# An antibody Fv against a DUF995 domain-containing protein

A glutamate projected from a loop of the target, a DUF995 domain-containing protein from Alphaproteobacteria, into the heavy-chain loops of the starting antibody Fv. Lysines, an arginine and aromatic side chains lay elsewhere in the site. Every structure and binding effect described here was computed, not measured.

Target sequence: MLKYLSLVLLFVSTTVFAESKIETEKLTKAEINSVLIDHTYPLGGKELKKSKGAMYFSSDGTLELIWEGKRGTGKWKAESKSRFCYSQTLWSGKECITLLRNKTDGGFIHVFEGQTRVLKEGAIEKGNKI

Starting design: VH: QVQLLESGAELARPGASVKLSCKASGYTFTSYSMQWVRQRPGQGLEWIGAIYPRYGSIRYSQKFKGKATLTADTSSSTASMQLSSLASEDSAVYYCARSIEEGSYWGQGTSVTVSS VL: DIQMTQSPSSLSASLGGKVTITCKANQDIHDQVAWYQHKPGKGPRLLIYYTDKLQSGISSRFSGSGSGRDYSFSISNLEPEDAATYYCLQYLGTPPTFGGGTKLEIK

Predicted complex (target, then binder):
């Protein structure tokens, strides 16, 4: 009888620390709503106190924003496939963000126009902080 | 209507630099990223980098760090890319593009020829 | 960098027919894929973004599908104007990366 107990397959443990890829997972619409509603999101930075602006998301699909000291309002909507979009009064155009759960370090990965930034746990703060 | 007017063809010698421009019209320049992509003869498309004027972000493919320098002049709605230390491998058609996904629009391309 | 493997590299098809082009990423790209058409002497044109969303002004003969690492792009009811090179692009990570392209000829 062939006993190939591939002891060899147990090479599993190659967990490399500073490796290239953060493991991520998509959010559902409901999860995006839960992350954003009644929270303040950093805009132009990785955390509120070092960002050029911020957005506060309301459950009725409206938002408030501040950008470089100027205030505006807008509308937002969660979409399928880990995406939300918004538009606002300070400049024209719709901006759409892919927001992924960061399974490696907690928090989220913000993807916009092929550029990513890491939002650490707590970077999206509960309540209206603008 | 959206238009991207790219600068004219460039002939350069090895070791020189060229500056390519992309003048935008028909939209709010600062509201979108400007992407740069090239195609060498007989090759596919290669992403070079992007600048997003509103957010002040600039990103480069690792291959093009030190080769390409992206700037944007909001007063003239013009994005520019300087290519330095030109070599024959840099001969290509260079494109500017507004955005990389929804609403993406591309210029007609600028031919750069580096002759030895 | 995220690598995109596009197949086939070239393709010939008849008017009125249908073709399908695939791209496989070397990691999950979470639907962050676009499809571009490129004709000689012109800039590339966006057809599909975010896996299956049709860009404004683009014919519904173009479609996309997929998830995870595996994505597809199709053209139905082929027209002479569809002769071009087609590229997938992932834009989840920096740098965004293109597939190798598929040259489509219409016969």

Numbering is sequential along each chain. Binder residues are labelled heavy-chain or light-chain, and contact partners without a label belong to the target. Each round modified the working design, meaning the best one so far.

## Round 1: heavy-chain serine 31 to aspartate

This CDR-H1 serine hydrogen-bonded to the backbone of target Ser92. The aspartate variant was predicted to be about as effective a binder, and it was not kept.

Aspartate retained that bond, added one to the Ser92 side chain and lay against Trp91. Heavy-chain Thr28 lost its own bond to Ser92, so the gain and loss may have cancelled.

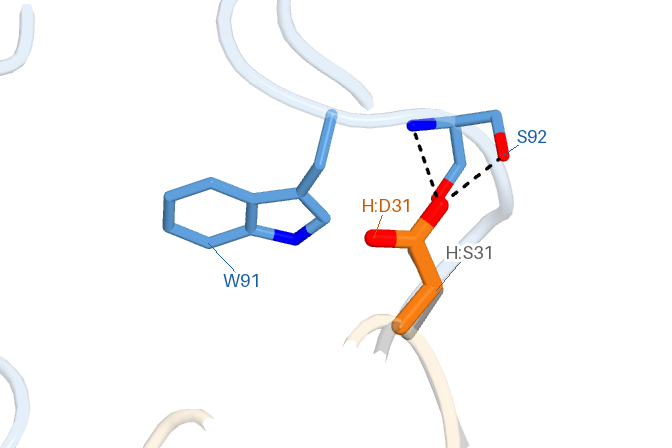
Heavy-chain serine 31 to aspartate beside Trp91 and Ser92, with the old side chain gray, the new one orange and target residues blue. Here and below, any dashes link polar atoms that lie close in one sampled model; the text follows the consensus of the predictions, so the two can differ.

## Round 2: light-chain tyrosine 50 to glutamate

The CDR-L2 tyrosine rested on target Lys81 and Arg83 and hydrogen-bonded to the Lys81 backbone. With glutamate, predicted binding came out stronger, and this became the working design.

Glutamate still lay against both residues and formed a salt bridge with Arg83. A negative charge plausibly suited this basic patch.

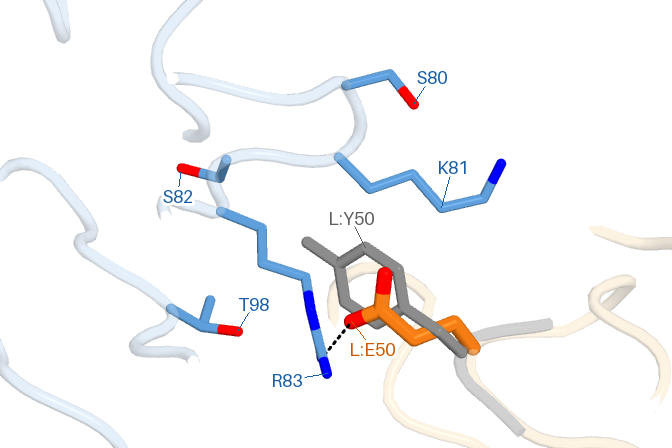
Light-chain tyrosine 50 to glutamate, with target Lys81, Arg83 and Thr98.

## Round 3: heavy-chain isoleucine 100 to glycine

This CDR-H3 isoleucine packed against target Glu113 and bonded to it through its own backbone. Set against the working design, glycine was computed to be far worse and was dropped.

Glycine hardly reached Glu113, and contacts shifted elsewhere. Removing the branched side chain probably cost both packing and the stiffness that positioned the backbone.

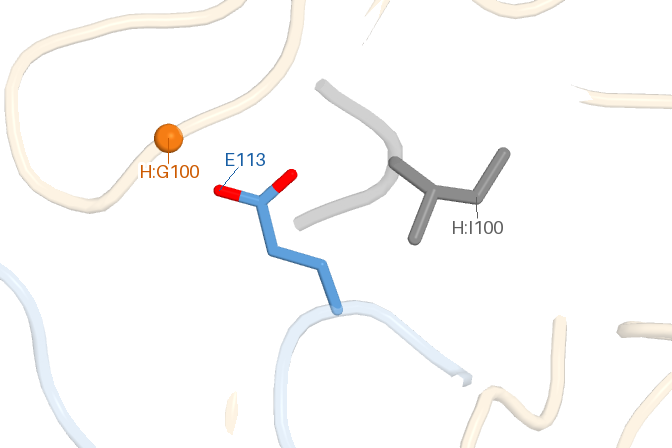
Heavy-chain isoleucine 100 to glycine near target Glu113, with the old binder laid onto the new pose.

## Round 4: heavy-chain tyrosine 55 to phenylalanine, light-chain tyrosine 91 to tryptophan and proline 96 to tyrosine

Heavy-chain Tyr55, in CDR-H2, lay against Leu43, Trp67, Glu95 and Phe112 and hydrogen-bonded to Glu95. In CDR-L3, light-chain Tyr91 grazed Val111 and Gly114, while light-chain Pro96 sat against Gly114. These changes appeared to leave predicted affinity far lower, and they were discarded.

No reliable pose emerged. The missing hydroxyl or crowding by larger rings could have been responsible, but the effects were inseparable.

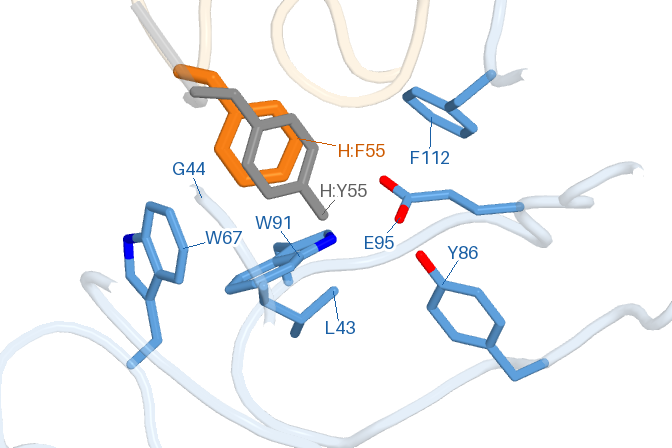
Heavy-chain tyrosine 55 to phenylalanine, with target Leu43, Trp67, Glu95 and Phe112.

## Round 5: heavy-chain serine 99 to asparagine and light-chain proline 96 to asparagine

Heavy-chain Ser99 hydrogen-bonded to Glu113 from CDR-H3, and light-chain Pro96 rested on Gly114. The takeaway was that modelled binding improved, and both changes were carried forward.

Heavy-chain Asn99 packed against Glu113, and light-chain Asn96 bonded to the Gly114 backbone. Heavy-chain Arg59 also gained bonds to the backbone of that loop. An amide can donate hydrogen bonds where proline cannot, which may have helped, though this round isolated neither change.

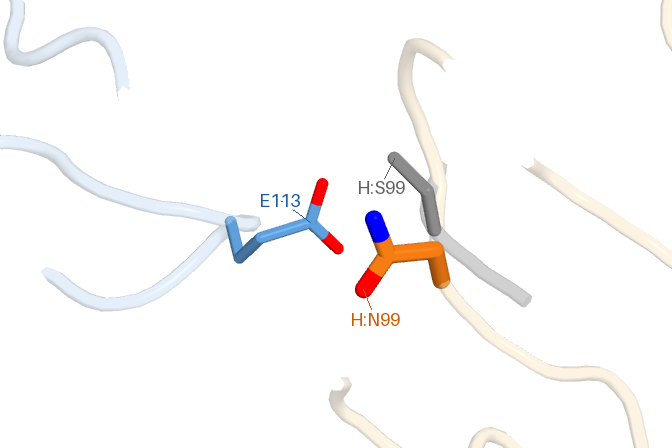
Heavy-chain serine 99 to asparagine beside target Glu113.

## Round 6: heavy-chain isoleucine 100 to valine and light-chain leucine 92 to proline

Heavy-chain Ile100 held Glu113 through packing and a backbone bond. Light-chain Leu92, in CDR-L3, had been seen against Val111, its backbone bonded to Thr116. The variant was predicted to be a far weaker binder and was set aside.

It could not be placed with confidence. Valine offers less packing surface, and proline lacks a backbone NH and restricts loop shape, so either might have contributed.

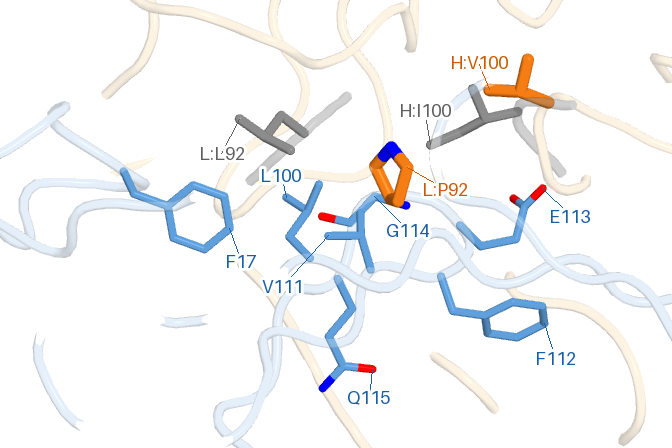
Light-chain leucine 92 to proline and heavy-chain isoleucine 100 to valine, laid onto the earlier pose near target Val111, Glu113 and Gly114.

## Round 7: heavy-chain glutamate 101 to aspartate, light-chain glutamate 50 to tyrosine and glycine 93 to lysine

Heavy-chain Glu101, in CDR-H3, paired with Arg83 and bonded through its backbone to Glu113, whose like charge lay close. Light-chain Glu50 also paired with Arg83, and light-chain Gly93 skimmed Gly114 and Thr116. With these changes, predicted binding came out stronger, giving a new working design.

Heavy-chain Asp101 kept the salt bridge and backbone bond without the close like charge, so its shorter reach may have eased repulsion. Light-chain Tyr50 bonded to Thr98 and the Lys81 backbone, while light-chain Lys93 only brushed Gly114. No single change could be credited, and the return to tyrosine did not overturn round 2.

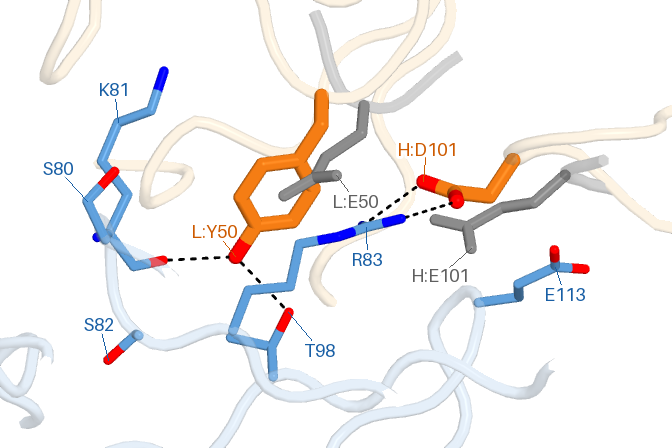
Light-chain glutamate 50 to tyrosine and heavy-chain glutamate 101 to aspartate, with target Lys81, Arg83, Thr98 and Glu113.

## Round 8: heavy-chain arginine 59 to aspartate, light-chain aspartate 31 to proline and aspartate 52 to phenylalanine

Heavy-chain Arg59 lay against Gln115. Light-chain Asp31 and Asp52 formed salt bridges with Lys26 and Lys81, respectively. The computed comparison came back far worse, and the working design stood.

There was no dependable pose to inspect. Stripping the acidic partners from those lysines was a plausible cause, as was the heavy-chain charge reversal.

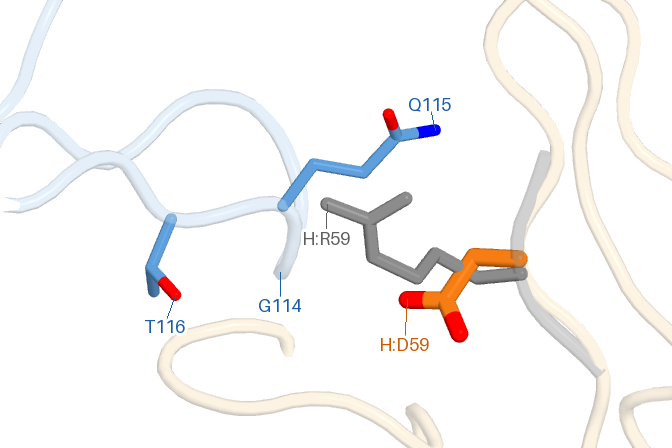
Heavy-chain arginine 59 to aspartate, laid onto the earlier pose beside target Gly114, Gln115 and Thr116.

## Round 9: heavy-chain arginine 54 to isoleucine, tyrosine 55 to glutamate and aspartate 101 to glycine

Heavy-chain Arg54 lay across Trp67 and Trp91, heavy-chain Tyr55 covered Leu43, Gly44 and Trp67, and heavy-chain Asp101 paired with Arg83. Together, the changes seemed to leave modelled affinity much lower, and none was kept.

Isoleucine retained only Trp67, glutamate turned toward Gln115 and a salt bridge with Arg117, and glycine gave up Arg83, which heavy-chain Glu102 took over. The new charge pairs apparently could not replace what was lost, including cover of the hydrophobic patch.

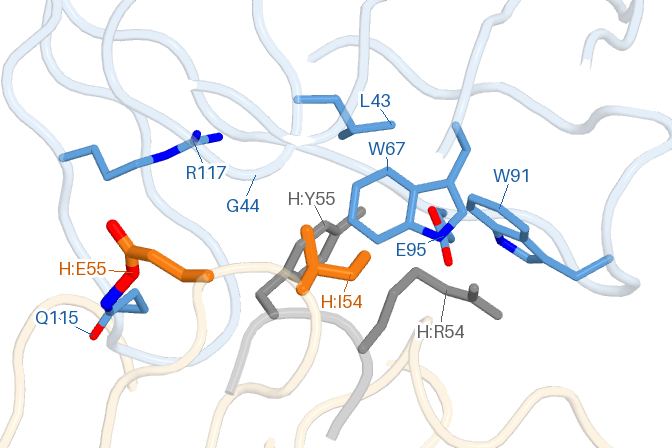
Heavy-chain tyrosine 55 to glutamate and arginine 54 to isoleucine, with target Leu43, Trp67, Trp91 and Arg117.

## Round 10: light-chain asparagine 96 to glutamine

In the working design, this asparagine bonded to the backbone of target Glu113. The takeaway for glutamine was that predicted binding deteriorated, so asparagine stayed.

Glutamine made only glancing contact with Glu113 and Gly114. Its extra methylene probably put the amide out of register with the target backbone.

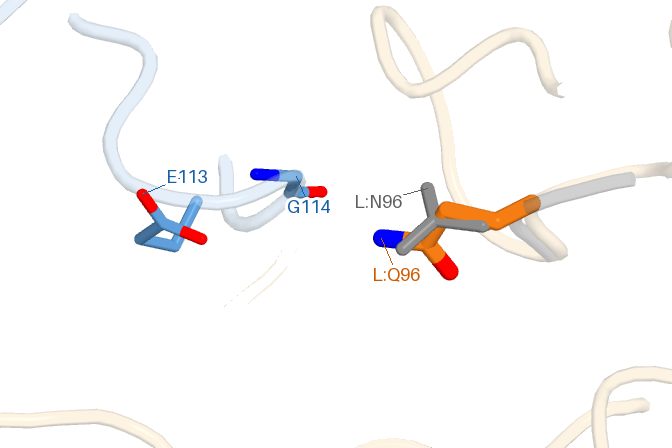
Light-chain asparagine 96 to glutamine beside target Glu113 and Gly114.

## Round 11: heavy-chain glutamate 102 to glutamine

This CDR-H3 glutamate formed a salt bridge with target Lys94. The glutamine variant was predicted to be an equally effective binder and was not adopted.

Glutamine still rested against Lys94, suggesting that the charge pairing had added little.

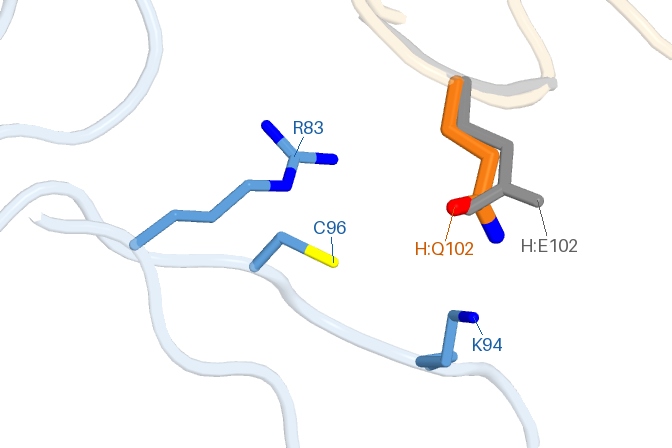
Heavy-chain glutamate 102 to glutamine, with target Arg83, Lys94 and Cys96.

## Round 12: heavy-chain asparagine 99 to serine

The asparagine packed against target Glu113. With serine restored, computed binding came out about equal, and the working design was unchanged.

Serine regained its hydrogen bond to Glu113, while heavy-chain Asp101 lost its backbone bond there. Either small polar residue seemed adequate, pointing to light-chain Asn96 as the likelier source of the round 5 gain.

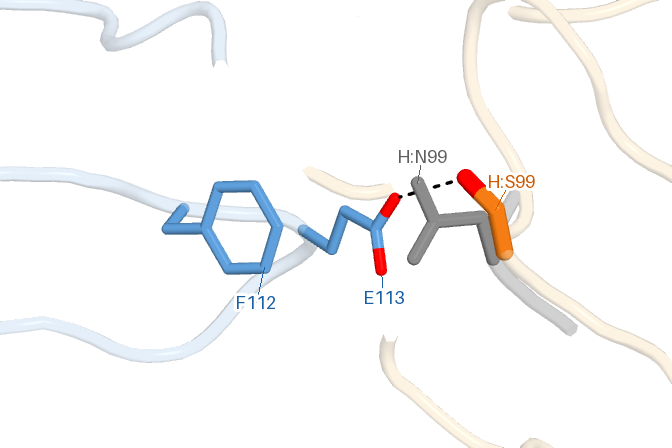
Heavy-chain asparagine 99 to serine beside target Phe112 and Glu113.

## Round 13: heavy-chain tyrosine 32 to isoleucine

This CDR-H1 tyrosine only grazed target Gly93 and Lys94. Against the working design, isoleucine was modelled as worse and was dropped.

Isoleucine brushed Glu113, and heavy-chain Asp101 lost its backbone bond to that residue. Direct contacts explained little, although the ring may have supported neighbouring CDR-H3.

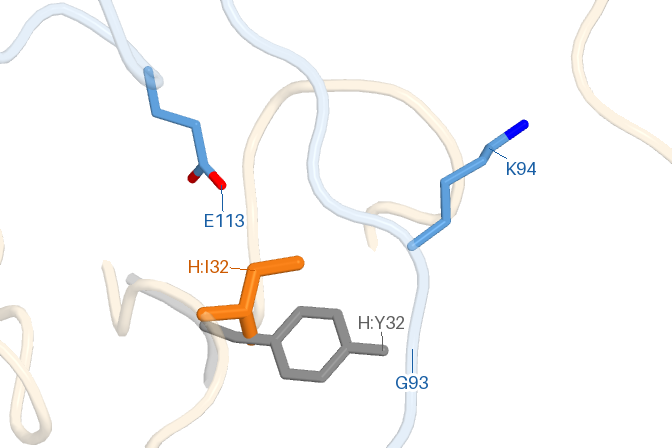
Heavy-chain tyrosine 32 to isoleucine, with target Gly93, Lys94 and Glu113.

## Round 14: light-chain glutamine 55 to glutamate and asparagine 96 to proline

Light-chain Gln55, in CDR-L2, had no lasting target contact, whereas light-chain Asn96 bonded to the Glu113 backbone. The pair appeared to leave predicted affinity far lower and was discarded.

Glutamate likewise found no steady partner, and proline lay against Gly114 without the hydrogen bond. Losing that bond fitted rounds 5 and 10, though an indirect effect of the added charge remained possible.

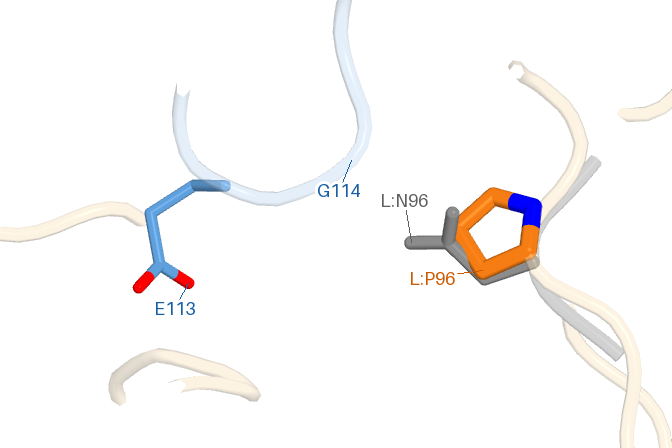
Light-chain asparagine 96 to proline beside target Glu113 and Gly114.

## Round 15: light-chain aspartate 31 to glutamate and leucine 92 to isoleucine

Light-chain Asp31, in CDR-L1, paired with Lys26 and rested on Lys81. Light-chain Leu92 now only skimmed Leu100, Val111, Gly114 and Thr116. The takeaway was that computed binding deteriorated, and neither change was kept.

Glutamate bridged to both lysines and isoleucine packed against Val111, but light-chain Tyr50 lost its bond to Thr98 and light-chain Lys53 its salt bridge with Glu79. The local gains may have displaced neighbouring contacts.

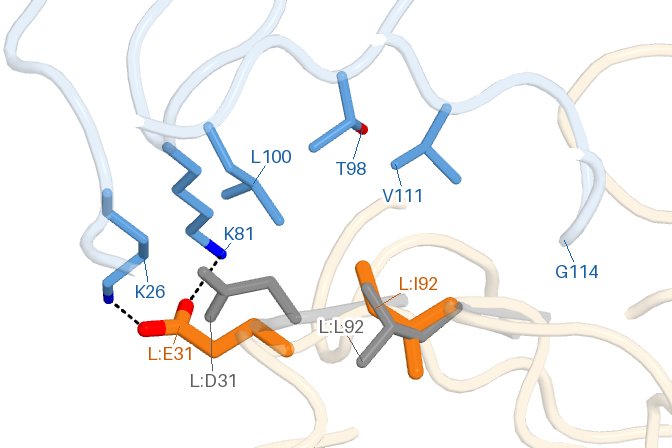
Light-chain leucine 92 to isoleucine and aspartate 31 to glutamate, with target Lys26, Lys81, Leu100 and Val111.

## Round 16: light-chain histidine 30 to lysine and aspartate 52 to leucine

Light-chain His30 bonded to Thr24 and lay against Lys26 and Leu100, while light-chain Asp52 paired with Lys81. The variant was predicted to be a much weaker binder and was set aside.

Lysine kept Thr24 and Leu100 but left Lys26, and leucine scarcely met Lys81. Light-chain Asn96 also lost its bond to Glu113. Adding positive charge and removing negative charge probably suited this lysine-rich surface poorly.

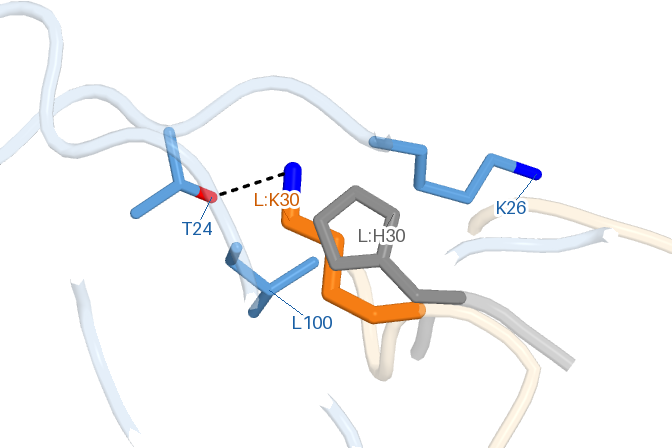
Light-chain histidine 30 to lysine, with target Thr24, Lys26 and Leu100.

## The final design

The round 7 design was the best overall, with a confidently modelled interface and far stronger predicted binding than the start. It carried heavy-chain Asn99 and Asp101 and light-chain Lys93 and Asn96, with light-chain position 50 back at tyrosine.

Final sequence: VH: QVQLLESGAELARPGASVKLSCKASGYTFTSYSMQWVRQRPGQGLEWIGAIYPRYGSIRYSQKFKGKATLTADTSSSTASMQLSSLASEDSAVYYCARNIDEGSYWGQGTSVTVSS VL: DIQMTQSPSSLSASLGGKVTITCKANQDIHDQVAWYQHKPGKGPRLLIYYTDKLQSGISSRFSGSGSGRDYSFSISNLEPEDAATYYCLQYLKTPNTFGGGTKLEIK

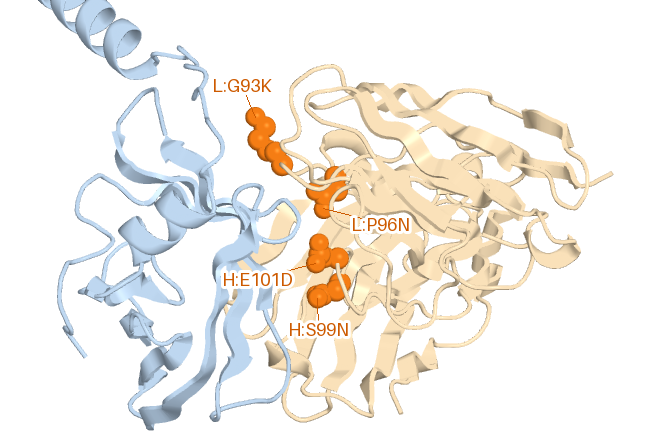
The whole final complex, with the target pale blue, the binder pale orange and side chains that differ from the start as orange spheres.

## What this target wants from a binder

The predictions favored a close fit around target Glu113 and Gly114: isoleucine at heavy-chain 100, asparagine or serine at heavy-chain 99, and asparagine at light-chain 96 to reach the target backbone. Tyrosine was preferred to isoleucine at heavy-chain 32 despite its light contact.

The best models met target Arg83, Lys26 and Lys81 with aspartates at heavy-chain 101, light-chain 31 and light-chain 52, and covered Leu43, Trp67 and Trp91 with heavy-chain Arg54 and Tyr55, although these positions were changed only in combinations. Light-chain 50 accommodated glutamate or tyrosine, with glutamate ahead when tested alone. Charge mattered little at heavy-chain 31 and 102.

The predictions disfavored glycine at heavy-chain 100, a longer amide at light-chain 96, and combinations that put proline into light-chain contact loops or removed acids facing the target lysines. An extra salt bridge did not ensure stronger predicted binding when established contacts were lost with it.